Target, a peptidase M41 domain-containing protein from a Planctomycetaceae bacterium: MAGPDADGMTSLAYHEAGHAVVAAWLGAEVLFVTLEPDPDDGPRRDGDAAIRWHHRGSTPQELALRELMAVLAGPVCEMIHEGVERPLDRWSPWAADWQLAVELADRLVPSPGRIERLIETTVWQLRALAERQAFWQVIAEVADLLEAHQSIEGESVHESLGRWLGD

Starting binder, a 71-residue minibinder: MSKELKREIKYLEALLEFKDKISSTDDARELMRLPQIMIEIQLKIIKIDNEDDEDDDDDFDDDDDDDDRRY

Modelled complex:
Amino acid sequence: MAGPDADGMTSLAYHEAGHAVVAAWLGAEVLFVTLEPDPDDGPRRDGDAAIRWHHRGSTPQELALRELMAVLAGPVCEMIHEGVERPLDRWSPWAADWQLAVELADRLVPSPGRIERLIETTVWQLRALAERQAFWQVIAEVADLLEAHQSIEGESVHESLGRWLGD
Amino acid sequence: MSKELKREIKYLEALLEFKDKISSTDDARELMRLPQIMIEIQLKIIKIDNEDDEDDDDDFDDDDDDDDRRY
């Protein structure tokens, strides 16, 4: 069915799956993922991916780069799923992701002009990863679990990643 | 060749290296090795962007053991 049955919940599921799967793939521990809004936040469309980054053995630049990739993965996976291009810097549902991406990129490059370039490059790399079928199947599987259960424990993300991208 | 042009060539070479690596990876087990390769190539790209800075002051010393994030 084209157009009218695009479910905002399905788009949110791909958004949160993007954050969780890419973070896990880059070595983070996923604590949980949810499509349910936090009652204290109040926004109508407000999922959450709770991620723990481990600092041991990593430089601050490496950690910031991993976080940048993970934070951009939400919007990128959502755009790929919808087949629609949206401006990362001016689409209000992604305002928090954009602000964090800019803050992370600012730690990595010396000037504002380079921030945009780093973000554009990172988006291009994430899209290239998503073209790999095995990687996209992890995203889709986690999004399906989120739609079915509304909230999943991080172990489900790690198990899905290992099944499609490992032994 | 200008300093800026040389930097852009190095930048393009790093992007092409990334594309070659990901395009040549066809099975799932090989994909699990990509995270470190991506990080290495991305750090190379960042280093190219930073080559012209004289006062690279590394002030990332407020790290804890772990950080939790909510996305």
């Amino acid at each position: 069915m084209a157009g009218p049955d695009a479910d905002g919940m399905t788009s949110l599921a791909y958004h949160e799956a993007g954050h969780a799967v890419v973070a896990a793939w880059l070595g983070a521990e996923v604590l949980f993922v949810t499509l349910e809004p936090d009652p204290d936040d109040g926004p109508r469309r407000d999922g959450d991916a709770a991620i723990r980054w481990h600092h041991r053995g990593s430089t601050p630049q490496e950690l910031a780069l991993r976080e940048l990739m993970a934070v951009l993965a939400g919007p990128v996976c959502e755009m790929i799923h919808e087949g629609v291009e949206r401006p990362l810097d001016r689409w209000s549902p992604w305002a928090a992701d954009w602000q964090l991406a800019v803050e992370l990129a600012d730690r990595l490059v010396p000037s504002p002009g380079r921030i945009e370039r780093l973000i554009e490059t990172t988006v291009w790399q994430l899209r290239a990863l998503a073209e790999r079928q095995a990687f996209w199947q992890v995203i889709a599987e986690v999004a399906d679990l989120l739609e079915a259960h509304q909230s999943i424990e991080g172990e489900s993300v790690h198990e899905s990643l290992g099944r499609w991208l490992g032994d | 060749m200008s300093k800026e042009l040389k930097r852009e060539i190095k930048y393009l070479e790093a992007l092409l290296e990334f594309k070659d690596k990901i395009s040549s990876t066809d099975d799932a087990r090989e994909l699990m090795r990509l995270p470190q390769i991506m990080i290495e190539i991305q750090l190379k790209i960042i280093k190219i962007d930073n080559e012209d800075d004289e006062d690279d002051d590394d002030d990332f010393d407020d790290d804890d053991d772990d950080d939790d994030r909510r996305y």

Every structure and binding outcome here comes from computation, not from experiment.

## Variant 1

Q: In the starting binder's first helix, E8 forms a salt bridge with target R117, F18 rests against target W124 and Q125, and I22 meets target A128, L129 and R132. How would you describe the impact of E8A, F18N and I22L on predicted binding?

A: Negative, most likely. A8 and N18 lose hold of the target, and L22 only grazes target R132. Giving up both a charge pair and an aromatic contact plausibly explains it. The starting design remains the reference, the best so far.

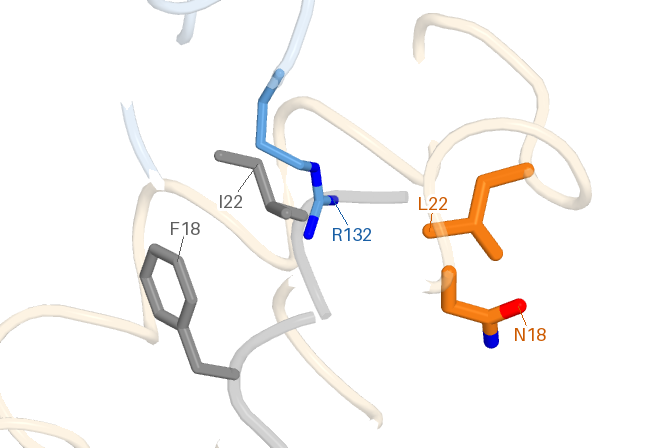
I22L and F18N near target R132, with the old binder laid onto the new pose; old side chains are gray, new ones orange and target residues blue. These views use one predicted model apiece and draw its polar contacts as dashes; the discussion ignores those that don't recur across predictions.

## Variant 2

Q: Binder T25, in the loop between the helices, hydrogen-bonds to target R132 through its backbone. Should T25A be considered a downgrade from the reference?

A: No, it is a large predicted upgrade and becomes the reference. A25 keeps the backbone bond. Binder I41 and Q42 gain contacts with target Q125 and T121 respectively, while binder Y11 loses its hydrogen bonds. Alanine may let the helices settle differently, but the local contacts do not explain the gain.

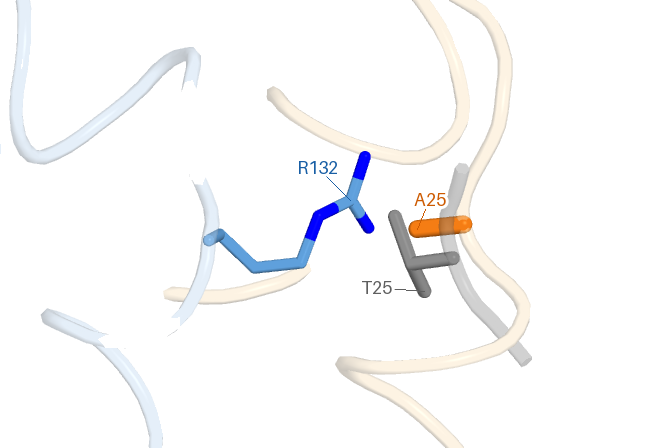
T25A beside target R132.

## Variant 3

Q: Binder Y11, in the first helix, lies against target R117, while D67 and D68 in the tail have no lasting contacts in this reference. Assuming a variant with Y11W, D67N and D68S were built, would it beat the reference?

A: Probably not; it is predicted to fall short. W11 still meets target R117 and the new tail residues stay free, but binder D49 loses target P110. Either the bulkier ring or the reduced negative charge could be responsible.

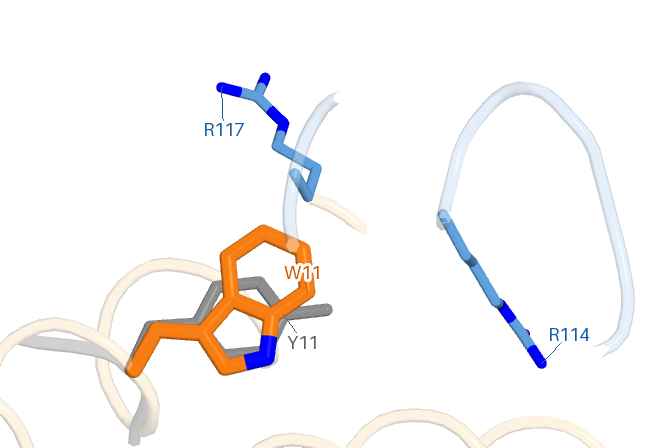
Y11W with target R114 and R117.

## Variant 4

Q: Binder F18 touches target Q125, P35 in the second helix sits against target W25 and L26, and D68 is free. What is the effect of F18Y, P35G and D68N on computed affinity?

A: Computed affinity drops sharply. Y18 adds target W124 and a hydrogen bond to the backbone of target Q125, and N68 stays free, but G35 scarcely reaches target W25 and L26. Glycine may leave that hydrophobic patch uncovered and loosen the helix.

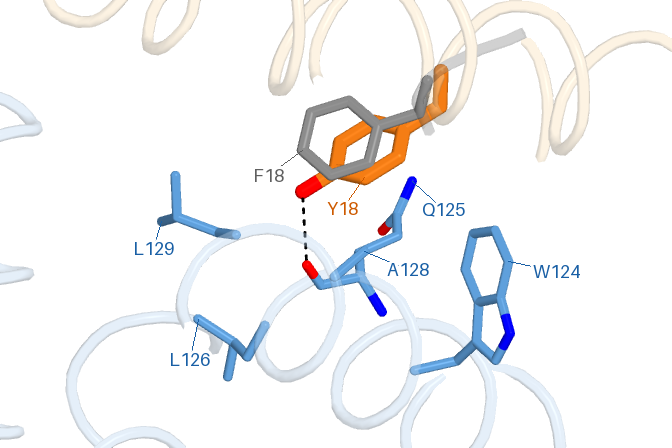
F18Y among target W124, Q125, L126, A128 and L129.

## Variant 5

Q: Binder L15, in the first helix, contacts target T121 and W124. Binder A28, early in the second, brushes target L165, and D61 in the tail is free. Do L15A, A28V and D61Y affect binding?

A: They seem to: predicted binding weakens greatly. V28 gains a firmer contact with target L165 and Y61 finds target P60, but A15 keeps only target W124. Binder Q42 and I45 also lose target T121, so thinner coverage around that threonine may outweigh the additions.

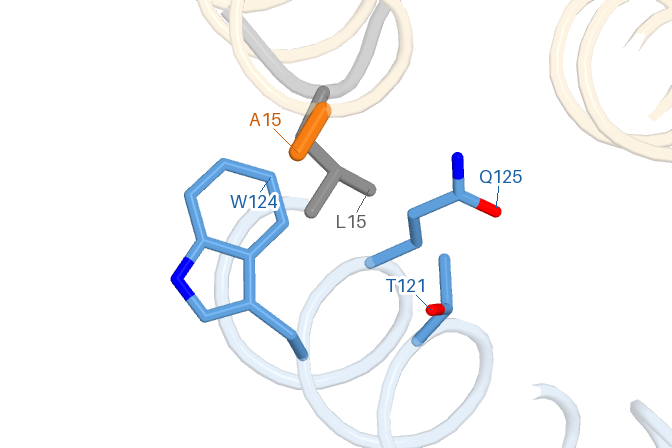
L15A with target T121, W124 and Q125.

## Variant 6

Q: Binder I48, in the second helix, makes no lasting contact with the target. Is I48V likely to strengthen binding?

A: No, it is predicted to weaken it greatly. V48 does not engage the target either, yet binder I41 loses target Q125, and binder Q42 and I45 lose target T121. Direct contacts offer no explanation; isoleucine may support the binder's own packing.

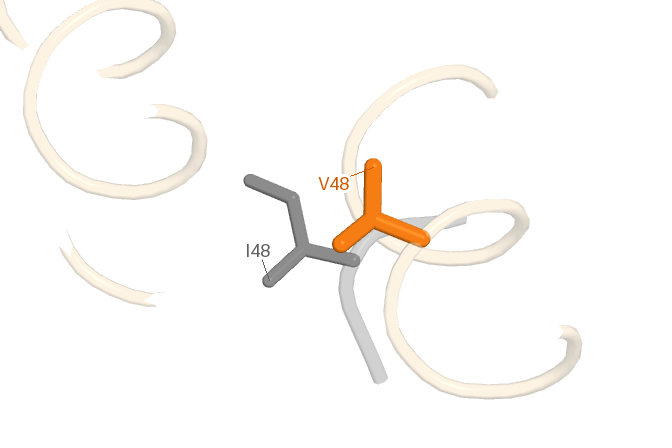
I48V, with no target residue close enough to be drawn.

## Variant 7

Q: In the binder's second helix, A28 brushes target L165, P35 covers target W25 and L26, and D49 touches target P110 and forms a salt bridge with target R114. How would you describe the impact of A28G, P35A and D49F?

A: Positive, by prediction, and this becomes the reference. The binder repositions, with G28 skimming target W164 and L165 and A35 retaining target W25. F49 nestles among target V109, R114, R117 and L118, its backbone bonding to that R114. The ring probably suits these hydrophobic residues and arginine stems, and removing proline may ease the helix, but no mutation is isolated.

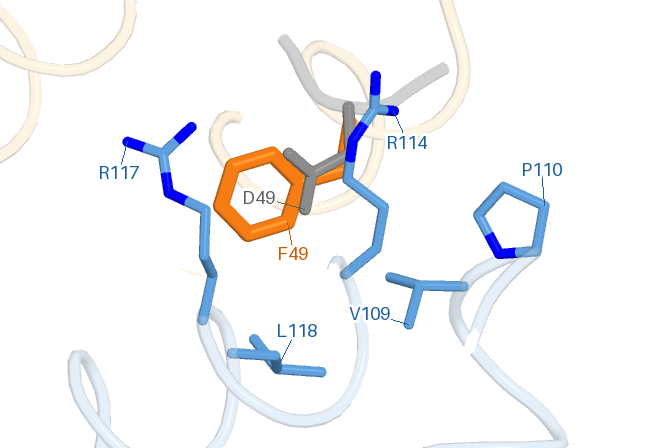
D49F among target V109, P110, R114, R117 and L118.

## Variant 8

Q: Binder Y11 now lies against target R117 and hydrogen-bonds to target T121. In the second helix, I41 and D52 only graze target Q125 and R114 respectively. Is the variant with Y11W, I41Y and D52Y a downgrade?

A: Yes, a steep predicted downgrade. W11 keeps the tyrosine's partners, Y41 remains marginal and Y52 is out of contact. Binder F18 loses target W124, and binder M32 loses target W25. The added bulk may disturb how the helices sit.

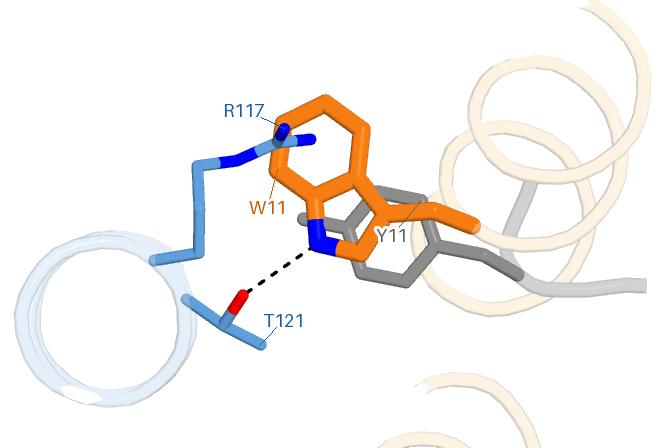
Y11W with target R117 and T121.

## Variant 9

Q: Binder I39, midway along the second helix, contacts target L26, L65, R66 and M69. Assuming the I39V variant were built, would it beat the reference?

A: Probably not; the predictions put them about even, so the reference stays. V39 keeps only target R66, while binder Q36 gains a hydrogen bond to that arginine. The new bond may offset the lost hydrophobic contact.

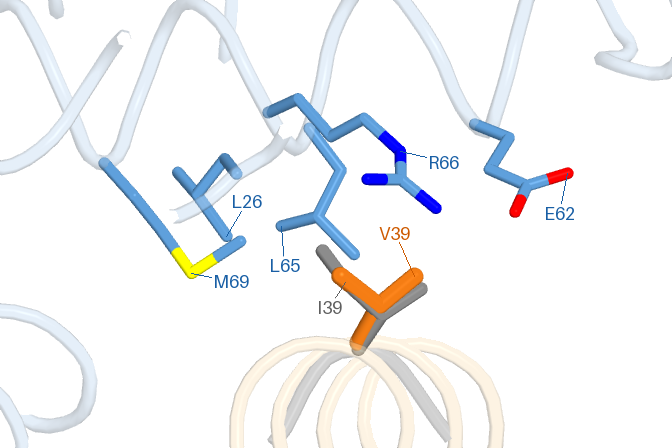
I39V with target L26, E62, L65, R66 and M69.

## Variant 10

Q: Binder I22, late in the first helix, leans on target A128, L129 and R132. What is the effect of I22N on affinity?

A: There is no discernible effect on computed affinity, and the mutation is not kept. N22 hydrogen-bonds to the backbone of target A128, touches target R132 and bonds to it through its own backbone. Polar contacts apparently substitute for hydrophobic ones here.

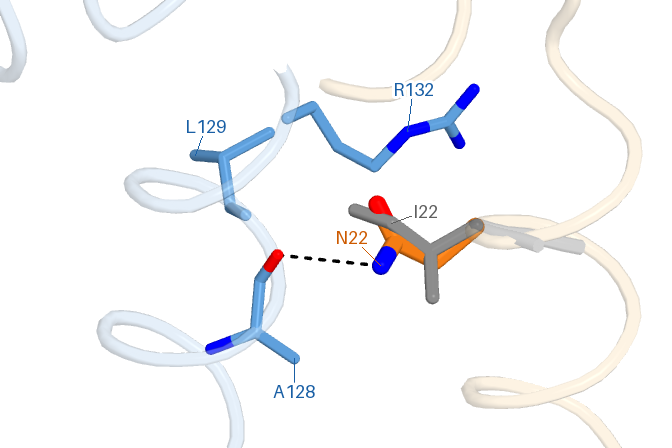
I22N with target A128, L129 and R132.

## Variant 11

Q: Binder F18 contacts target W124, Q125 and A128. In the second helix, M32 meets target W25, L161 and L165, and I46 fits among target L65, L108, V109 and L118. Do F18L, M32R and I46V affect binding?

A: They seem to: modelled binding weakens. The binder sits differently and L18 comes away from the target. R32 still touches target W25 and bonds to its backbone but leaves the leucines, while V46 retains only target L108. Reduced hydrophobic coverage is the likely cost.

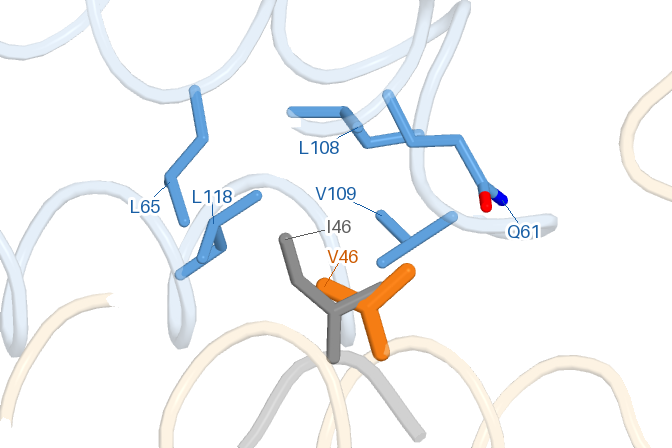
I46V with target Q61, L65, L108, V109 and L118.

## Variant 12

Q: Binder S23, in the first helix, grazes target R132. Binder L31, in the second, touches target R132 and L165, its backbone bonding to target W25, and F49 sits among target V109, R114, R117 and L118. Are S23E, L31Y and F49L likely to strengthen binding?

A: No, they are predicted to weaken it. E23 stays marginal, Y31 adds target L129, A134, F135 and a hydrogen bond to target R132, and L49 no longer rests against target R114. Tyrosine's wider reach does not carry the set, and the contacts leave the cause unclear.

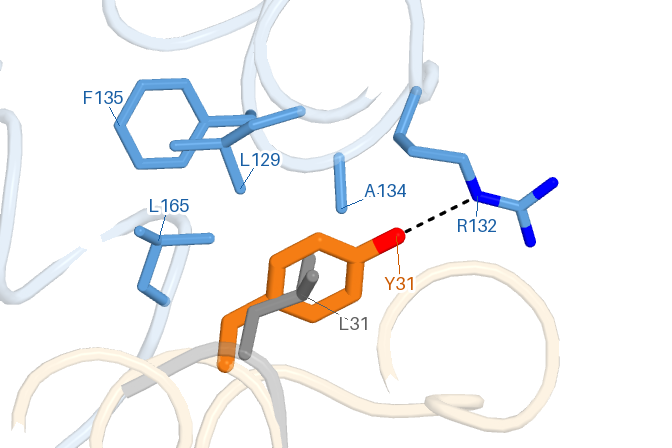
L31Y among target L129, R132, A134, F135 and L165.

## Variant 13

Q: Binder Y11 engages target R117 and T121, while D26 in the connecting loop and I41 lightly touch target R132 and Q125 respectively. How would you describe the impact of Y11N, D26W and I41N?

A: Strongly negative, according to the prediction. N11 loses both partners, and W26 and N41 remain peripheral. Asparagine probably lacks the reach and flat surface that let tyrosine lie along an arginine, though the other mutations may contribute.

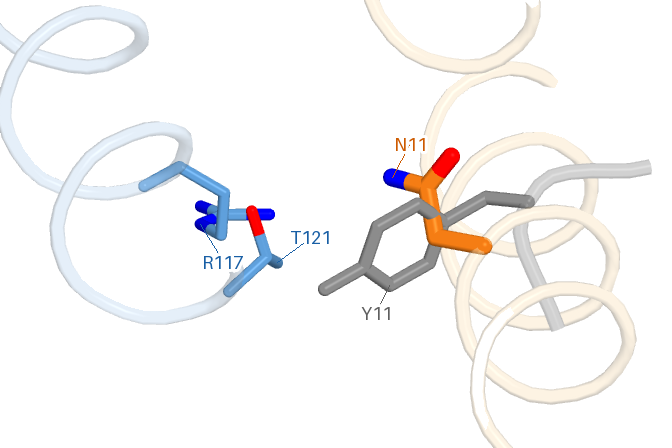
Y11N with target R117 and T121.

## Variant 14

Q: In the second helix, binder G28 skims target W164 and L165, L34 brushes target W25, and F49 occupies the site between target V109, R114, R117 and L118. Should G28A, L34M and F49E be considered a downgrade?

A: Yes, a predicted downgrade. A28 rests on target L165 and M34 stays marginal. E49 forms salt bridges with target R114 and R117 but gives up target L118. Exposed charge pairs may be worth less here than hydrophobic burial.

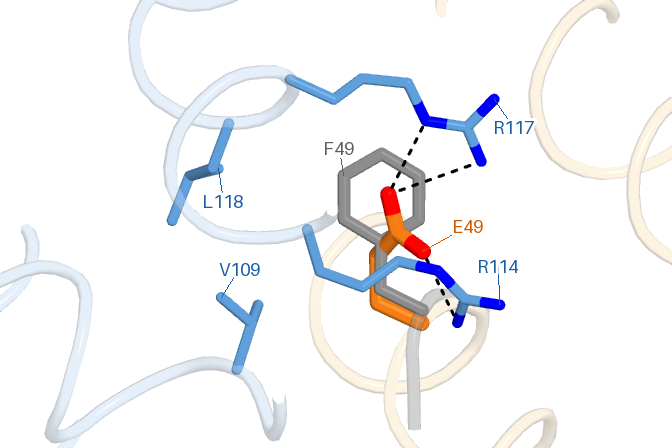
F49E with target V109, R114, R117 and L118.

## Variant 15

Q: Binder A35, in the second helix, sits against target W25. Assuming the A35G variant were built, would it beat the reference?

A: Probably not; it is expected to fall short. G35 makes only glancing contact with target W25 and L26, and binder I39 loses target M69. Alanine's methyl group likely both covers the tryptophan and steadies the helix.

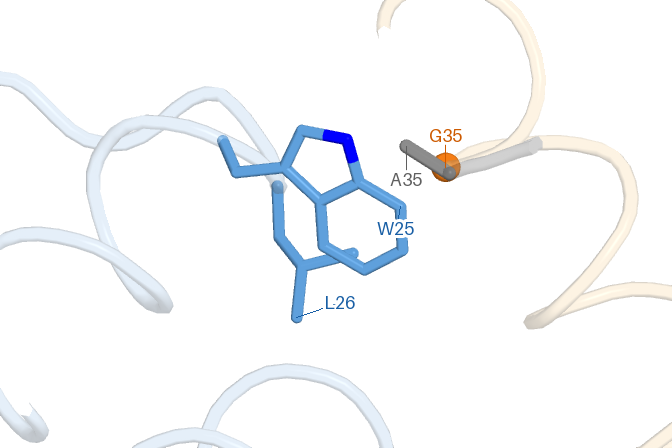
A35G beside target W25 and L26.

## Variant 16

Q: Binder G28 lies near target W164 and L165, I39 meets target L26, L65, R66 and M69, and F49 contacts target V109, R114, R117 and L118. What is the effect of G28A, I39V and F49M on affinity?

A: Predicted affinity is essentially unchanged, and the reference stays. A28 touches target L165, V39 keeps target R66 and M69, and M49 reaches target P110, R114, R117 and L118. A long, flexible hydrophobic side chain seems able to stand in for the ring.

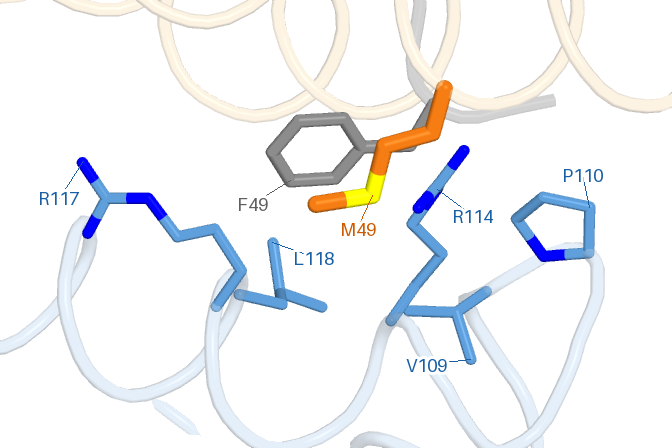
F49M among target V109, P110, R114, R117 and L118.

## Variant 17

Q: Binder A35 touches target W25, I46 fits among target L65, L108, V109 and L118, and F49 covers the adjoining site by target R114 and R117. Do A35M, I46A and F49H affect binding?

A: They seem to: computed binding weakens markedly. The binder moves, and M35 reaches target M69 and L129 instead. A46 hardly meets target L108 and V109, while H49 touches target P110 and hydrogen-bonds to target R114. Neither covers target L118, so an underfilled hydrophobic patch is a plausible cause.

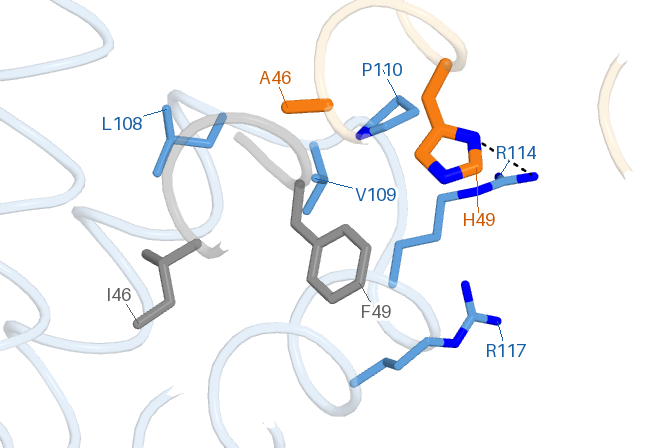
F49H and I46A near target L108, V109, P110, R114 and R117, with the old binder laid onto the new pose.

## Variant 18

Q: Binder S2, near the N-terminus, is free, and I22 leans on target A128, L129 and R132. Binder Q42, in the second helix, touches target L65 and hydrogen-bonds to target T122 and Q125. Are S2T, I22N and Q42N likely to strengthen binding?

A: Yes, they are predicted to, and this becomes the reference. T2 stays free, and N22 bonds to target R132 and the backbone of target A128. N42 keeps target L65 and the bond to target Q125. Since I22N alone is about neutral, the shorter amide at 42 may fit better, though it is not tested separately.

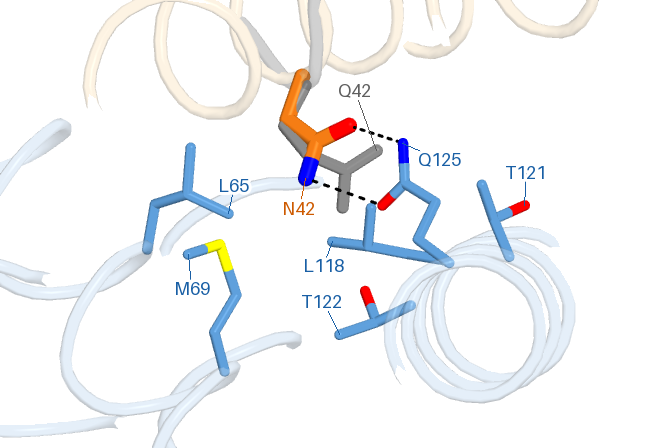
Q42N with target L65, M69, L118, T121, T122 and Q125.

## Variant 19

Q: Binder Y11 engages target R117 and T121, D26 grazes target R132, and M38 in the second helix spans target W25, M69 and Q125. How would you describe the impact of Y11H, D26Q and M38V?

A: Very negative, by prediction. H11 and Q26 are out of contact, and V38 retains only target W25. The binder settles into a different position, and its E8 loses the salt bridge with target R117. Shorter side chains at 11 and 38 probably leave both helices less well anchored.

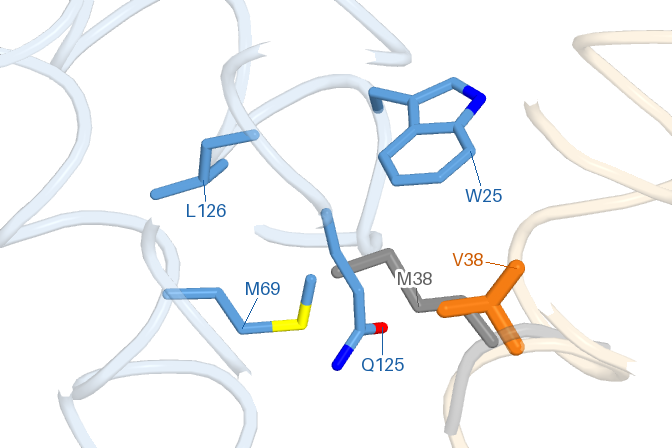
M38V with target W25, M69, Q125 and L126.

## The best design

Variant 18 is the best overall and is predicted to bind far better than the start. It carries S2T, I22N, T25A, A28G, P35A, Q42N and D49F.

Final sequence: MTKELKREIKYLEALLEFKDKNSSADDGRELMRLAQIMIEINLKIIKIFNEDDEDDDDDFDDDDDDDDRRY

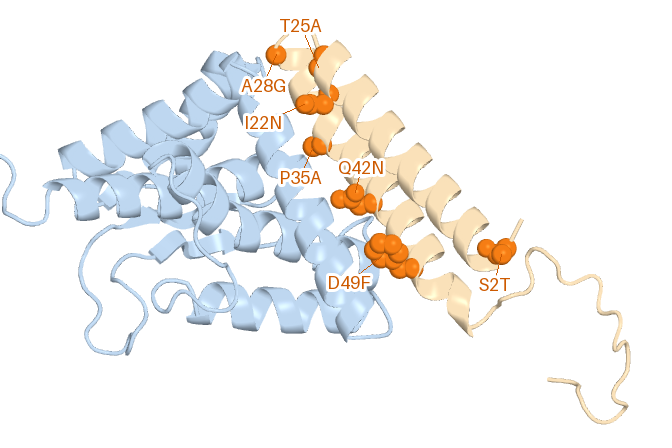
The whole final complex, with the target pale blue, the binder pale orange and side chains that differ from the start as orange spheres.

## What the target wants

The predictions favor a largely hydrophobic face on the binder's second helix. Binder L31 and M32 cover target L165, A35 and M38 cover target W25, and I39 and I46 meet the patch running from target L26 and L65 to L118. Position 49 appears to suit phenylalanine or methionine, despite the neighboring target arginines. Position 39 tolerates valine, and a short amide at 42 can bond to target Q125.

On the first helix, the predictions favor keeping E8 and Y11 by target R117, and L15 and F18 against target W124. Binder position 22 accepts isoleucine or asparagine, and alanine at 25 is strongly preferred to threonine.

The clearest things to avoid are glycine at binder position 35 and valine at 48, each of which lowers predicted binding on its own. Replacing Y11 or F18, shortening L15, M38 or I46, and putting glutamate, histidine or leucine at 49 also accompany predicted losses, though always alongside other mutations.